Shaping a nanobody against a bacterial plasmid stabilization protein

A tryptophan on one of the target's helices marks this binding site, flanked by phenylalanines, charged residues and a strand near the start of the chain. The target is a bacterial plasmid stabilization system protein, and the binder is a 118-residue nanobody.

Target sequence: MREISFSSSFKRSFKKRIKGNVDLEAKFWQKVERFTADPFDQSLKTHKLSGKLDELWSFSVDYDARVLFYFTDEGNAVFVDIGSHDEVY

Starting nanobody: EVQLVESGGGLVQPGGSLTLSCAASGSLFGVIATAWYRQAPGKKRELVAGIMNDELISYADSVKGRFTISRDNAKNSVYLQMNSLRAEDTAVYYCAVLARRGGTRFHWGQGTLVTVSS

Predicted structure:
């Protein structure tokens, strides 16, 4: 079974960029529910990043918002960032 | 296994107050998020309030300033204080937790009905 962790950097980004935007917060919670069932569910549009963000993955929360995460060697997921395209890249 | 039991729902007049409680049975050690959702007739379930990692509190715009979410870790319980209730707050309210229990999953209560009648 896959475990999910919210890193310190993820929590700071959530507080800074997402908190207070109720529609986006609700969408995040819905997408986490999908992620727990299947990280590669088509609605998440999960994809691997390249360049200096190599080894990270992204899934979509909203048209502009995404979560960055990585898989551990054990296959668990660690969320490391959330925000708009310009905020996380 | 985690079981969540909501209580405190009922019929209340507009402007009134209710406190919803959510008691967890079983182990909730290390829950990473707790939340209240609601679903009104004919509508999708929506987030009302949430707590991430015991520190980040979120509210729906429609309830901000009127509702307060809190958590008592010693009692394994989550609360929703609802003040200045309106007809549009009528819904079934659900407690939810995101917990690591043989894999990270959402766990849902059965719901408690809140009716605000004018």
């Amino acid at each position: 079974m896959r475990e999910i962790s919210f890193s310190s950097s993820f929590k700071r980004s959530f507080k800074k960029r997402i908190k207070g935007n109720v529609d986006l917060e609700a969408k995040f919670w819905q997408k986490v529910e999908r992620f727990t069932a299947d990280p590669f569910d088509q609605s998440l549009k999960t994809h691997k990043l390249s360049g200096k963000l190599d080894e990270l993955w992204s899934f979509s929360v909203d048209y502009d918002a995404r979560v960055l995460f990585y898989f551990t060697d054990e296959g668990n997921a660690v969320f490391v960032d959330i925000g708009s395209h310009d905020e996380v890249y | 296994e985690v079981q969540l039991v909501e209580s405190g729902g009922g019929l209340v007049q507009p402007g009134g107050s209710l406190t919803l409680s959510c008691a967890a049975s079983g182990s909730l050690f290390g829950v990473i998020a707790t939340a209240w959702y609601r679903q009104a007739p004919g509508k999708k379930r929506e987030l009302v309030a949430g707590i991430m990692n015991d520190e980040l509190i979120s509210y729906a715009d429609s309830v901000k300033g009127r509702f307060t979410i809190s958590r008592d870790n010693a009692k394994n319980s989550v609360y929703l204080q609802m003040n200045s209730l309106r007809a549009e707050d009528t819904a079934v309210y659900y407690c939810a937790v995101l917990a690591r229990r043989g894999g990270t999953r959402f766990h849902w209560g059965q719901g408690t009905l809140v009716t605000v009648s004018s």

Numbering runs sequentially along each chain and follows no antibody scheme. At the start, the nanobody's CDR1 loop lies against target Trp29 and Phe6, CDR2 covers the phenylalanine patch, and CDR3 follows the strand around target Glu3. All structures and binding changes here are computed predictions, not observations. Each design is compared with the template, meaning the best design so far.

For binding, is p.Gly103Met one to keep or toss? Toss; predicted binding worsens greatly. Gly103 in CDR3 makes a backbone hydrogen bond to target Glu3, and with methionine the nanobody cannot be placed reliably. Methionine may disturb the way this loop meets the strand.

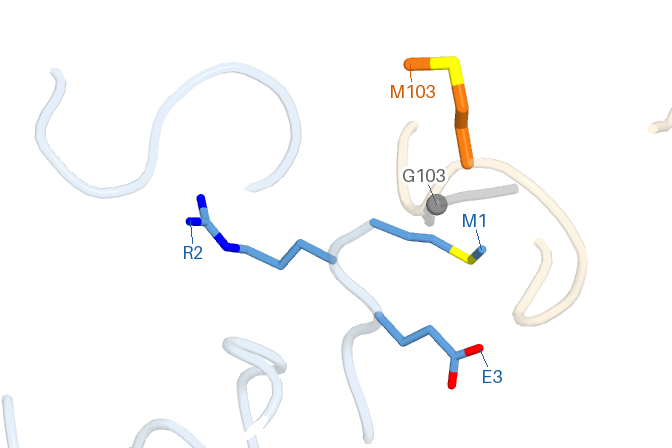
Position 103 in p.Gly103Met, with the old residue in gray, the new one in orange, and target Met1, Arg2 and Glu3 in blue. The close-ups each come from a single predicted structure, whose polar contacts are dashed; the text counts only contacts that most of the models share.

Where does p.Met52Trp belong: stronger binder, weaker binder, or no change? Stronger binder, by prediction, and it becomes the template. Met52 in CDR2 touches target Phe6, Phe10, Phe14 and Phe28, whereas tryptophan rests against Phe14 and Trp29. Elsewhere, binder Glu55 gains a salt bridge with target Lys15, and binder Leu56 and Leu98 reach target Ile18 and Trp29, respectively. A broad ring probably suits this aromatic patch and helps its neighbors settle.

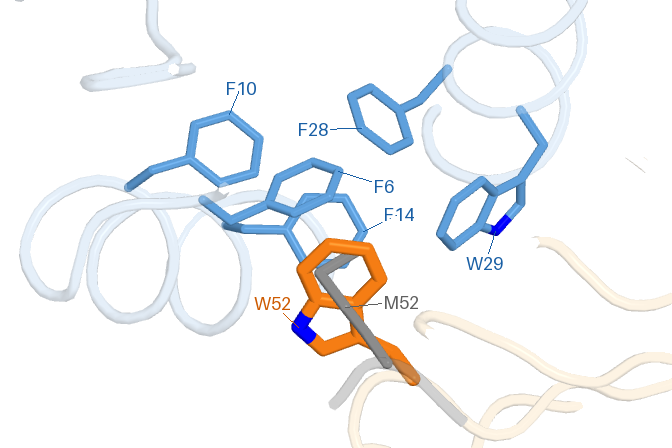
The substitution p.Met52Trp among target Phe6, Phe10, Phe14, Phe28 and Trp29.

May I ask whether combining p.Leu56Phe, p.Ser58Arg and p.Thr104Tyr is bad news for binding? Yes, the prediction is very bad news. In the template, Leu56 contacts target Phe14 and Ile18, Ser58 hydrogen-bonds to target Glu25, and Thr104 bonds along target Arg2, Glu3 and Ile4. The variant has no dependable bound structure, and this design alone cannot apportion the blame.

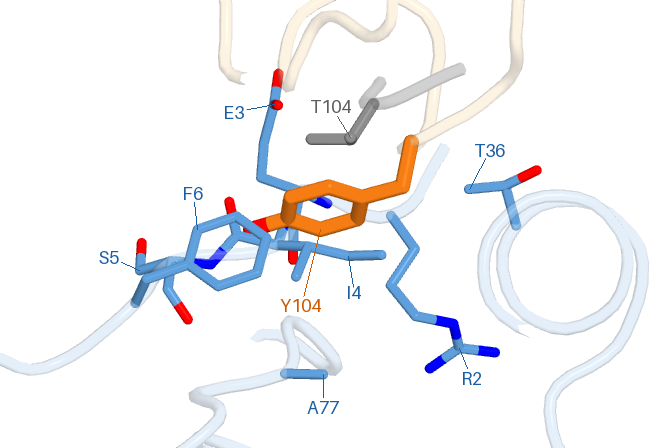
The substitution p.Thr104Tyr, overlaid on the template's pose, near target Arg2, Glu3, Ile4 and Thr36.

Keep or toss p.Ser58His? Toss; modelled binding falls sharply. The small hydroxyl of binder Ser58 hydrogen-bonds to target Glu25, while histidine leaves the complex uncertain. Its ring may be too bulky to offer the same bond in that space.

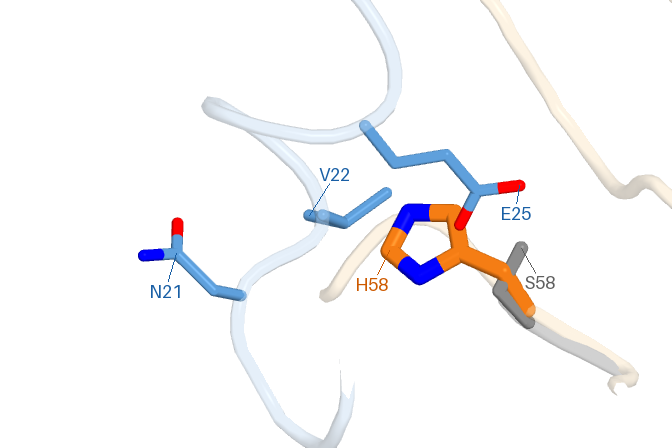
The substitution p.Ser58His, overlaid on the template's pose, beside target Asn21, Val22 and Glu25.

Does p.Ala33Tyr sort as stronger, weaker or unchanged? Much stronger in the prediction, so it joins Trp52 in the template. Ala33 in CDR1 offers target Trp29 only a methyl group. Tyrosine keeps that contact and adds a hydrogen bond to the same residue, and its ring plausibly covers much more of the tryptophan.

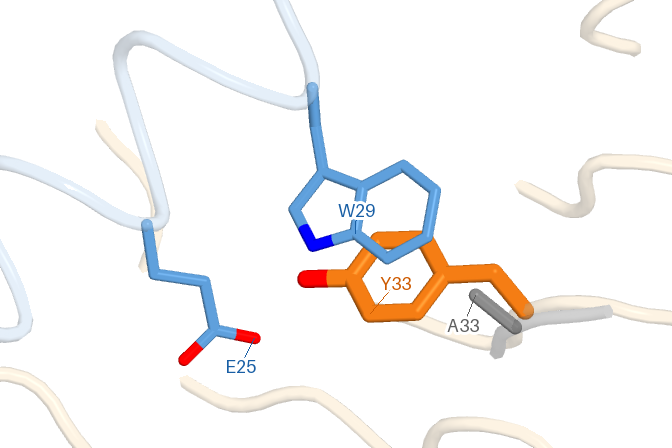
The substitution p.Ala33Tyr with target Glu25 and Trp29.

Is p.Ser58Arg bad news for binding? Yes, binding is predicted to be far weaker. Arginine might seem a natural partner for target Glu25, but exchanging the hydrogen-bonded serine for it yields no convincing complex. Taken with histidine, this suggests that fit matters more here than opposite charge.

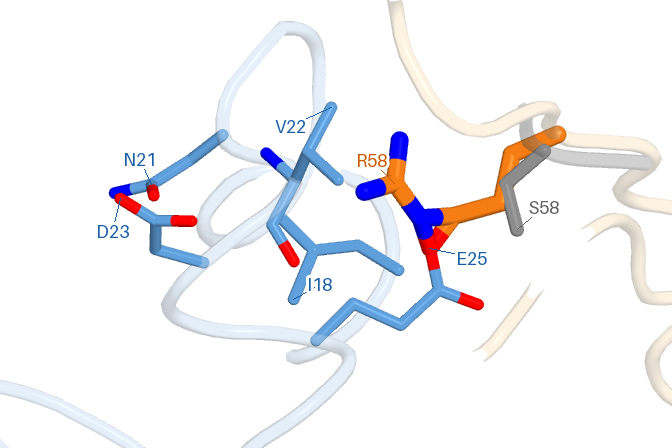
The substitution p.Ser58Arg near target Ile18, Asn21, Val22, Asp23 and Glu25.

Should p.Tyr33Phe, p.Trp52Met and p.Gly102Tyr together be kept or tossed? Tossed; computed binding drops steeply. Binder Phe33 still lies against target Trp29 but lacks the hydrogen bond. Binder Trp52, which in this template spans target Phe6, Phe10, Lys11, Phe14 and Trp29, gives way to a methionine that misses Phe10 and Lys11. Binder Gly102 grazes target Met1 and Glu3, while tyrosine there finds no lasting partner.

CDR3 also loses backbone hydrogen bonds to target Arg2 and Glu3, and new CDR2 contacts with target Lys19 apparently do not compensate. No single substitution can be held responsible.

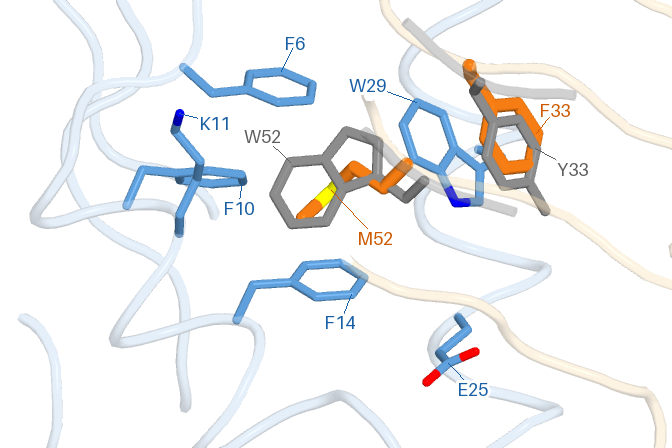
The substitutions p.Trp52Met and p.Tyr33Phe with target Phe6, Phe10, Lys11, Phe14, Glu25 and Trp29.

Which bin takes p.Arg105Lys: stronger, weaker or no change? Essentially no predicted change, and the template keeps arginine. Both side chains are positive, and from this CDR3 position both merely brush target Thr36, so little seems to be at stake.

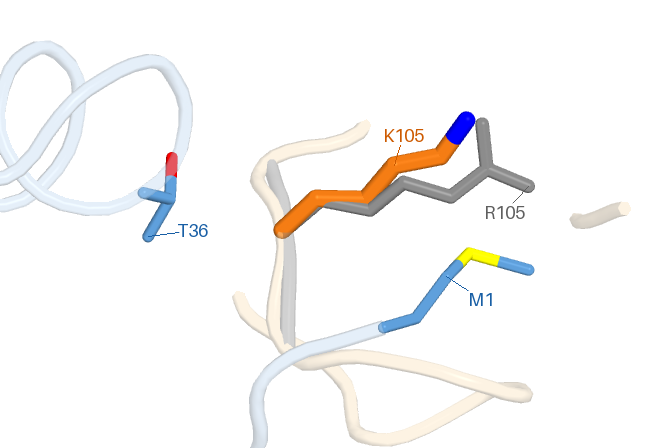
The substitution p.Arg105Lys near target Met1 and Thr36.

Might p.Trp52Met, p.Asn53Asp and p.Thr104Leu together be bad news? Yes, expected binding is far worse. Binder Met52 again covers less of the patch, although Asp53 turns a faint contact with target Lys11 into a salt bridge. Binder Leu104 touches target Ile4 and Thr36 but makes none of threonine's hydrogen bonds. The bonds from binder Gly103 to target Glu3 and from binder Trp108 to target Glu33 also disappear. The combined losses seem to outweigh the new charge pair.

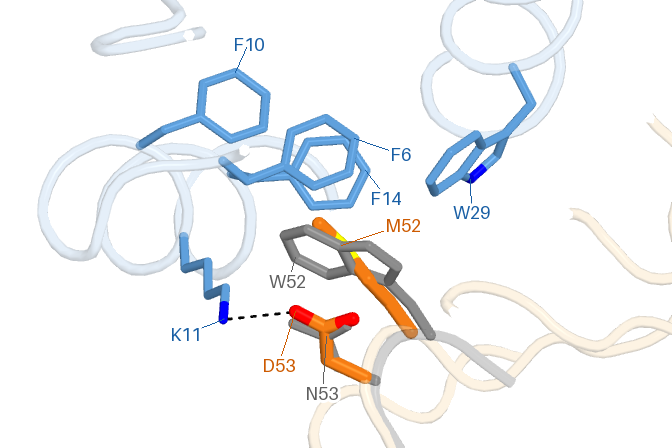
The substitutions p.Trp52Met and p.Asn53Asp with target Phe6, Phe10, Lys11, Phe14 and Trp29.

Keep or toss the set p.Trp52Phe, p.Leu56Trp and p.Arg101Ser? Keep; predicted binding improves, and all three enter the template. Binder Phe52 gives up target Phe10 and Lys11 but holds Phe6, Phe14 and Trp29. At binder position 56, leucine's contacts with target Phe14 and Ile18 become tryptophan's with Lys11, Phe14 and Lys15. Binder position 101 has no stable contact before or after. The two rings may share the patch well, with tryptophan lying along the lysines' hydrocarbon stems, but no substitution is tested alone.

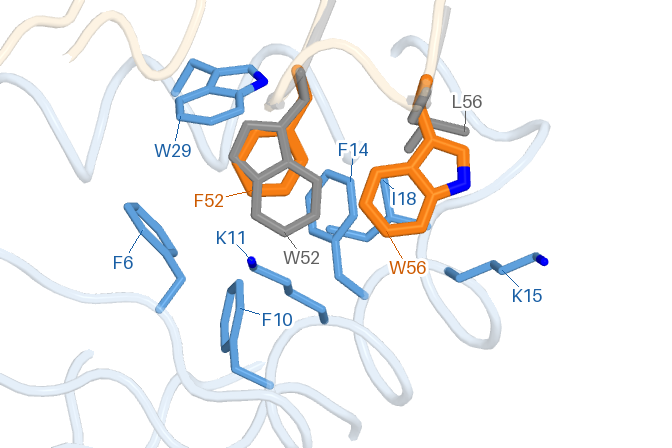
The substitutions p.Trp52Phe and p.Leu56Trp with target Phe6, Lys11, Phe14, Lys15, Ile18 and Trp29.

Is the binder stronger, weaker or unchanged with p.Tyr33His? About unchanged in the model, so Tyr33 stays. Histidine rests on target Trp29 without tyrosine's hydrogen bond, which suggests that the ring contact matters more than the bond.

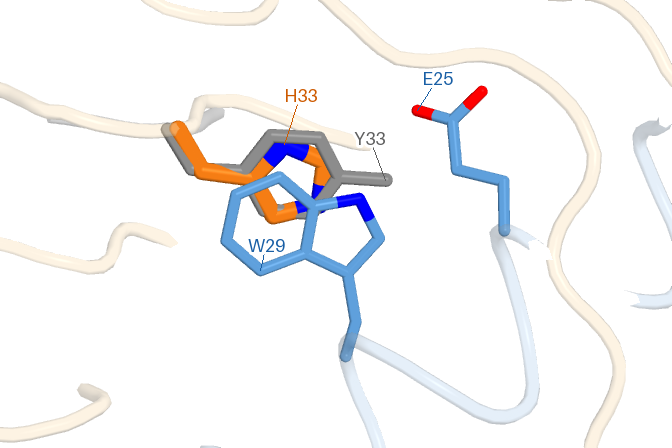
The substitution p.Tyr33His beside target Glu25 and Trp29.

May I ask if p.Ser58Phe, p.Gly103Gln and p.Arg105Glu together spell bad news? They do, with a large predicted loss. The original residues supply hydrogen bonds to target Glu25 and Glu3 and a glancing contact with Thr36, and the variant finds no trustworthy placement. Bulk at binder position 58 is a reasonable suspect, though the other substitutions may contribute.

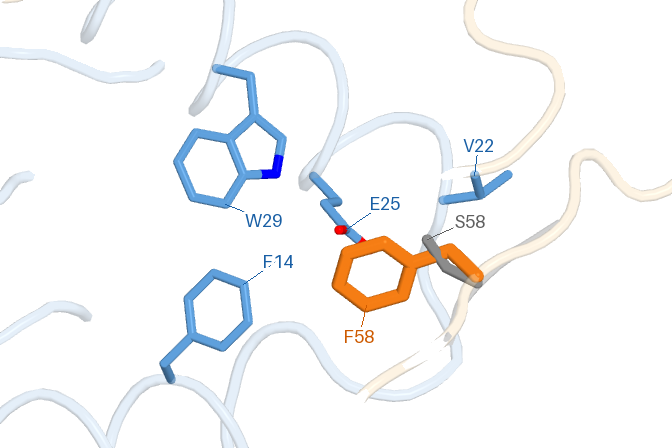
The substitution p.Ser58Phe, overlaid on the template's pose, near target Phe14, Val22, Glu25 and Trp29.

Binding-wise, keep or toss p.Phe52Ala? Toss; modelled binding is much weaker. Phenylalanine reaches target Phe6, Phe14 and Trp29, whereas alanine only skims Trp29. Binder Trp56 also loses target Lys15, and binder Phe106 loses target Trp29. Removing the ring probably leaves a hollow that loosens the surrounding packing.

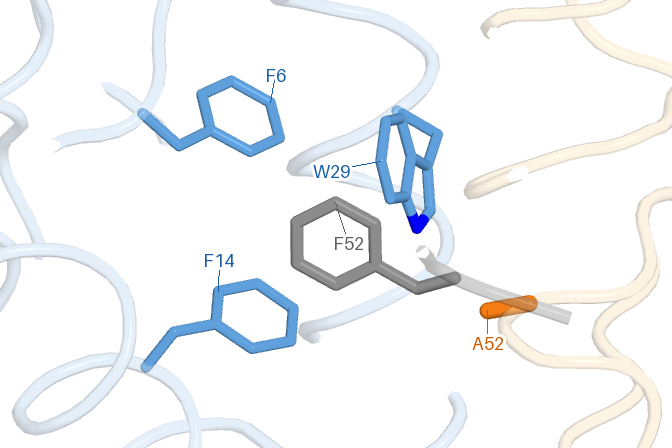
The substitution p.Phe52Ala with target Phe6, Phe14 and Trp29.

How does the combination of p.Tyr33Phe, p.Phe52Arg and p.Gly103Asp sort: stronger, weaker or no change? Far weaker, by prediction. The template uses these positions to engage target Trp29, Phe6, Phe14 and Glu3, and the variant's structure is too uncertain to read. A charge in the aromatic patch and an acid beside target Glu3 could both be costly, but their effects cannot be separated.

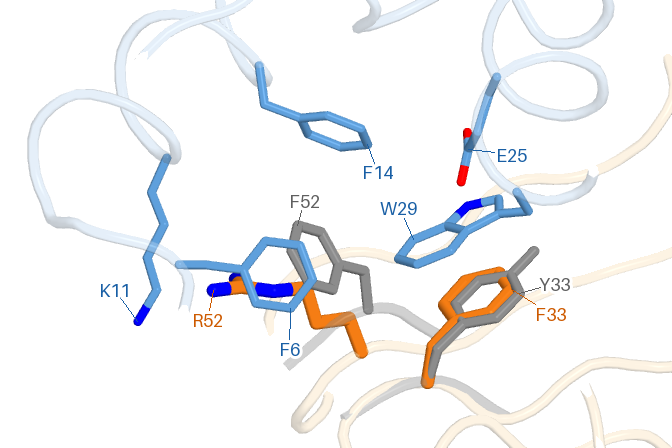
The substitutions p.Phe52Arg and p.Tyr33Phe, overlaid on the template's pose, with target Phe6, Lys11, Phe14, Glu25 and Trp29.

Would p.Gly103Tyr be bad news? No, neither good nor bad for predicted binding, and the template keeps glycine. Tyrosine trades the backbone bond to target Glu3 for packing against Met1 and Arg2. Binder Thr104 lets go of Glu3 but gains a backbone bond with target Met1, while binder Ile32 and Phe52 pick up target Trp29 and Phe10. Gains seem to balance losses. Size alone therefore cannot explain the methionine result, and the contacts leave that difference unexplained.

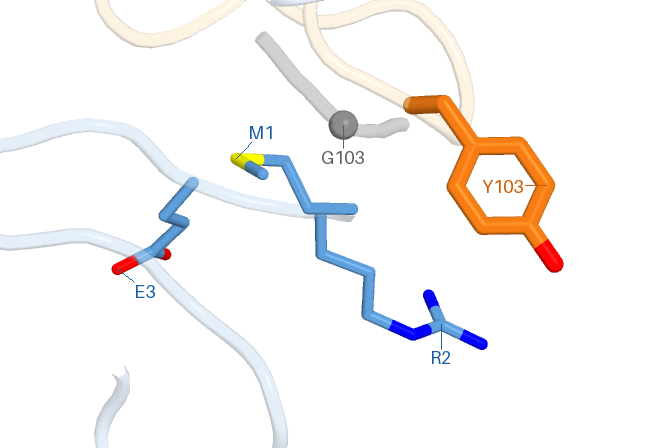
The substitution p.Gly103Tyr beside target Met1, Arg2 and Glu3.

Is p.Thr104His one to keep or toss? Toss; predicted binding worsens. Histidine still lies against target Glu3 and Ile4 and bonds to the Ile4 backbone. It loses threonine's hydrogen bonds to Arg2 and Glu3, however, and binder Gly103 loses its own bond to Glu3. Threonine's compact, hydroxyl-bearing side chain seems better at holding the loop against the strand.

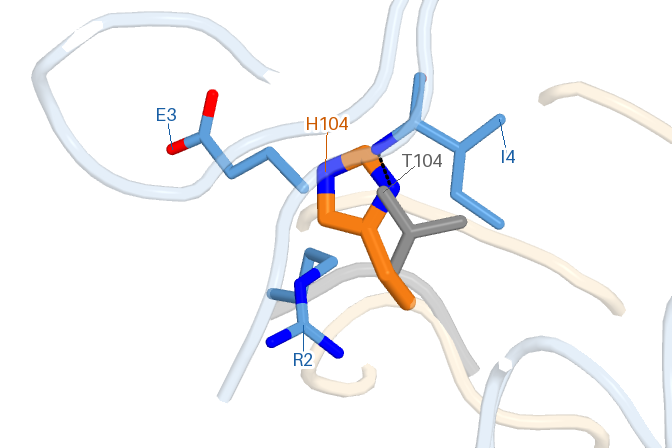
The substitution p.Thr104His with target Arg2, Glu3 and Ile4.

The best design overall carries p.Ala33Tyr, p.Met52Phe, p.Leu56Trp and p.Arg101Ser. It is predicted to bind far better than the start, with a confidently modelled interface.

Its sequence: EVQLVESGGGLVQPGGSLTLSCAASGSLFGVIYTAWYRQAPGKKRELVAGIFNDEWISYADSVKGRFTISRDNAKNSVYLQMNSLRAEDTAVYYCAVLARSGGTRFHWGQGTLVTVSS

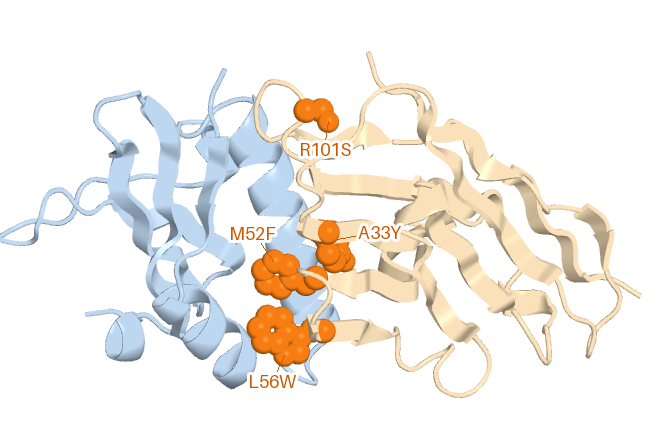
The whole final complex, with the target in pale blue, the binder in pale orange, and side chains that differ from the start as orange spheres.

What does this target want from a binder? The predictions favor rings around target Trp29 and the phenylalanine patch: tyrosine or histidine at binder position 33, and either tryptophan at 52 or phenylalanine there alongside Trp56. Binder Leu98 and Phe106 also lie against Trp29, though neither is varied. At the polar edges, the predictions favor small hydroxyl side chains, with binder Ser58 facing target Glu25 and binder Thr104 bonding along target Arg2 to Ile4.

They disfavor bulky residues at binder position 58, alanine at 52 and histidine at 104. Position 103 accepts glycine or tyrosine but not methionine, so each replacement there needs its own check.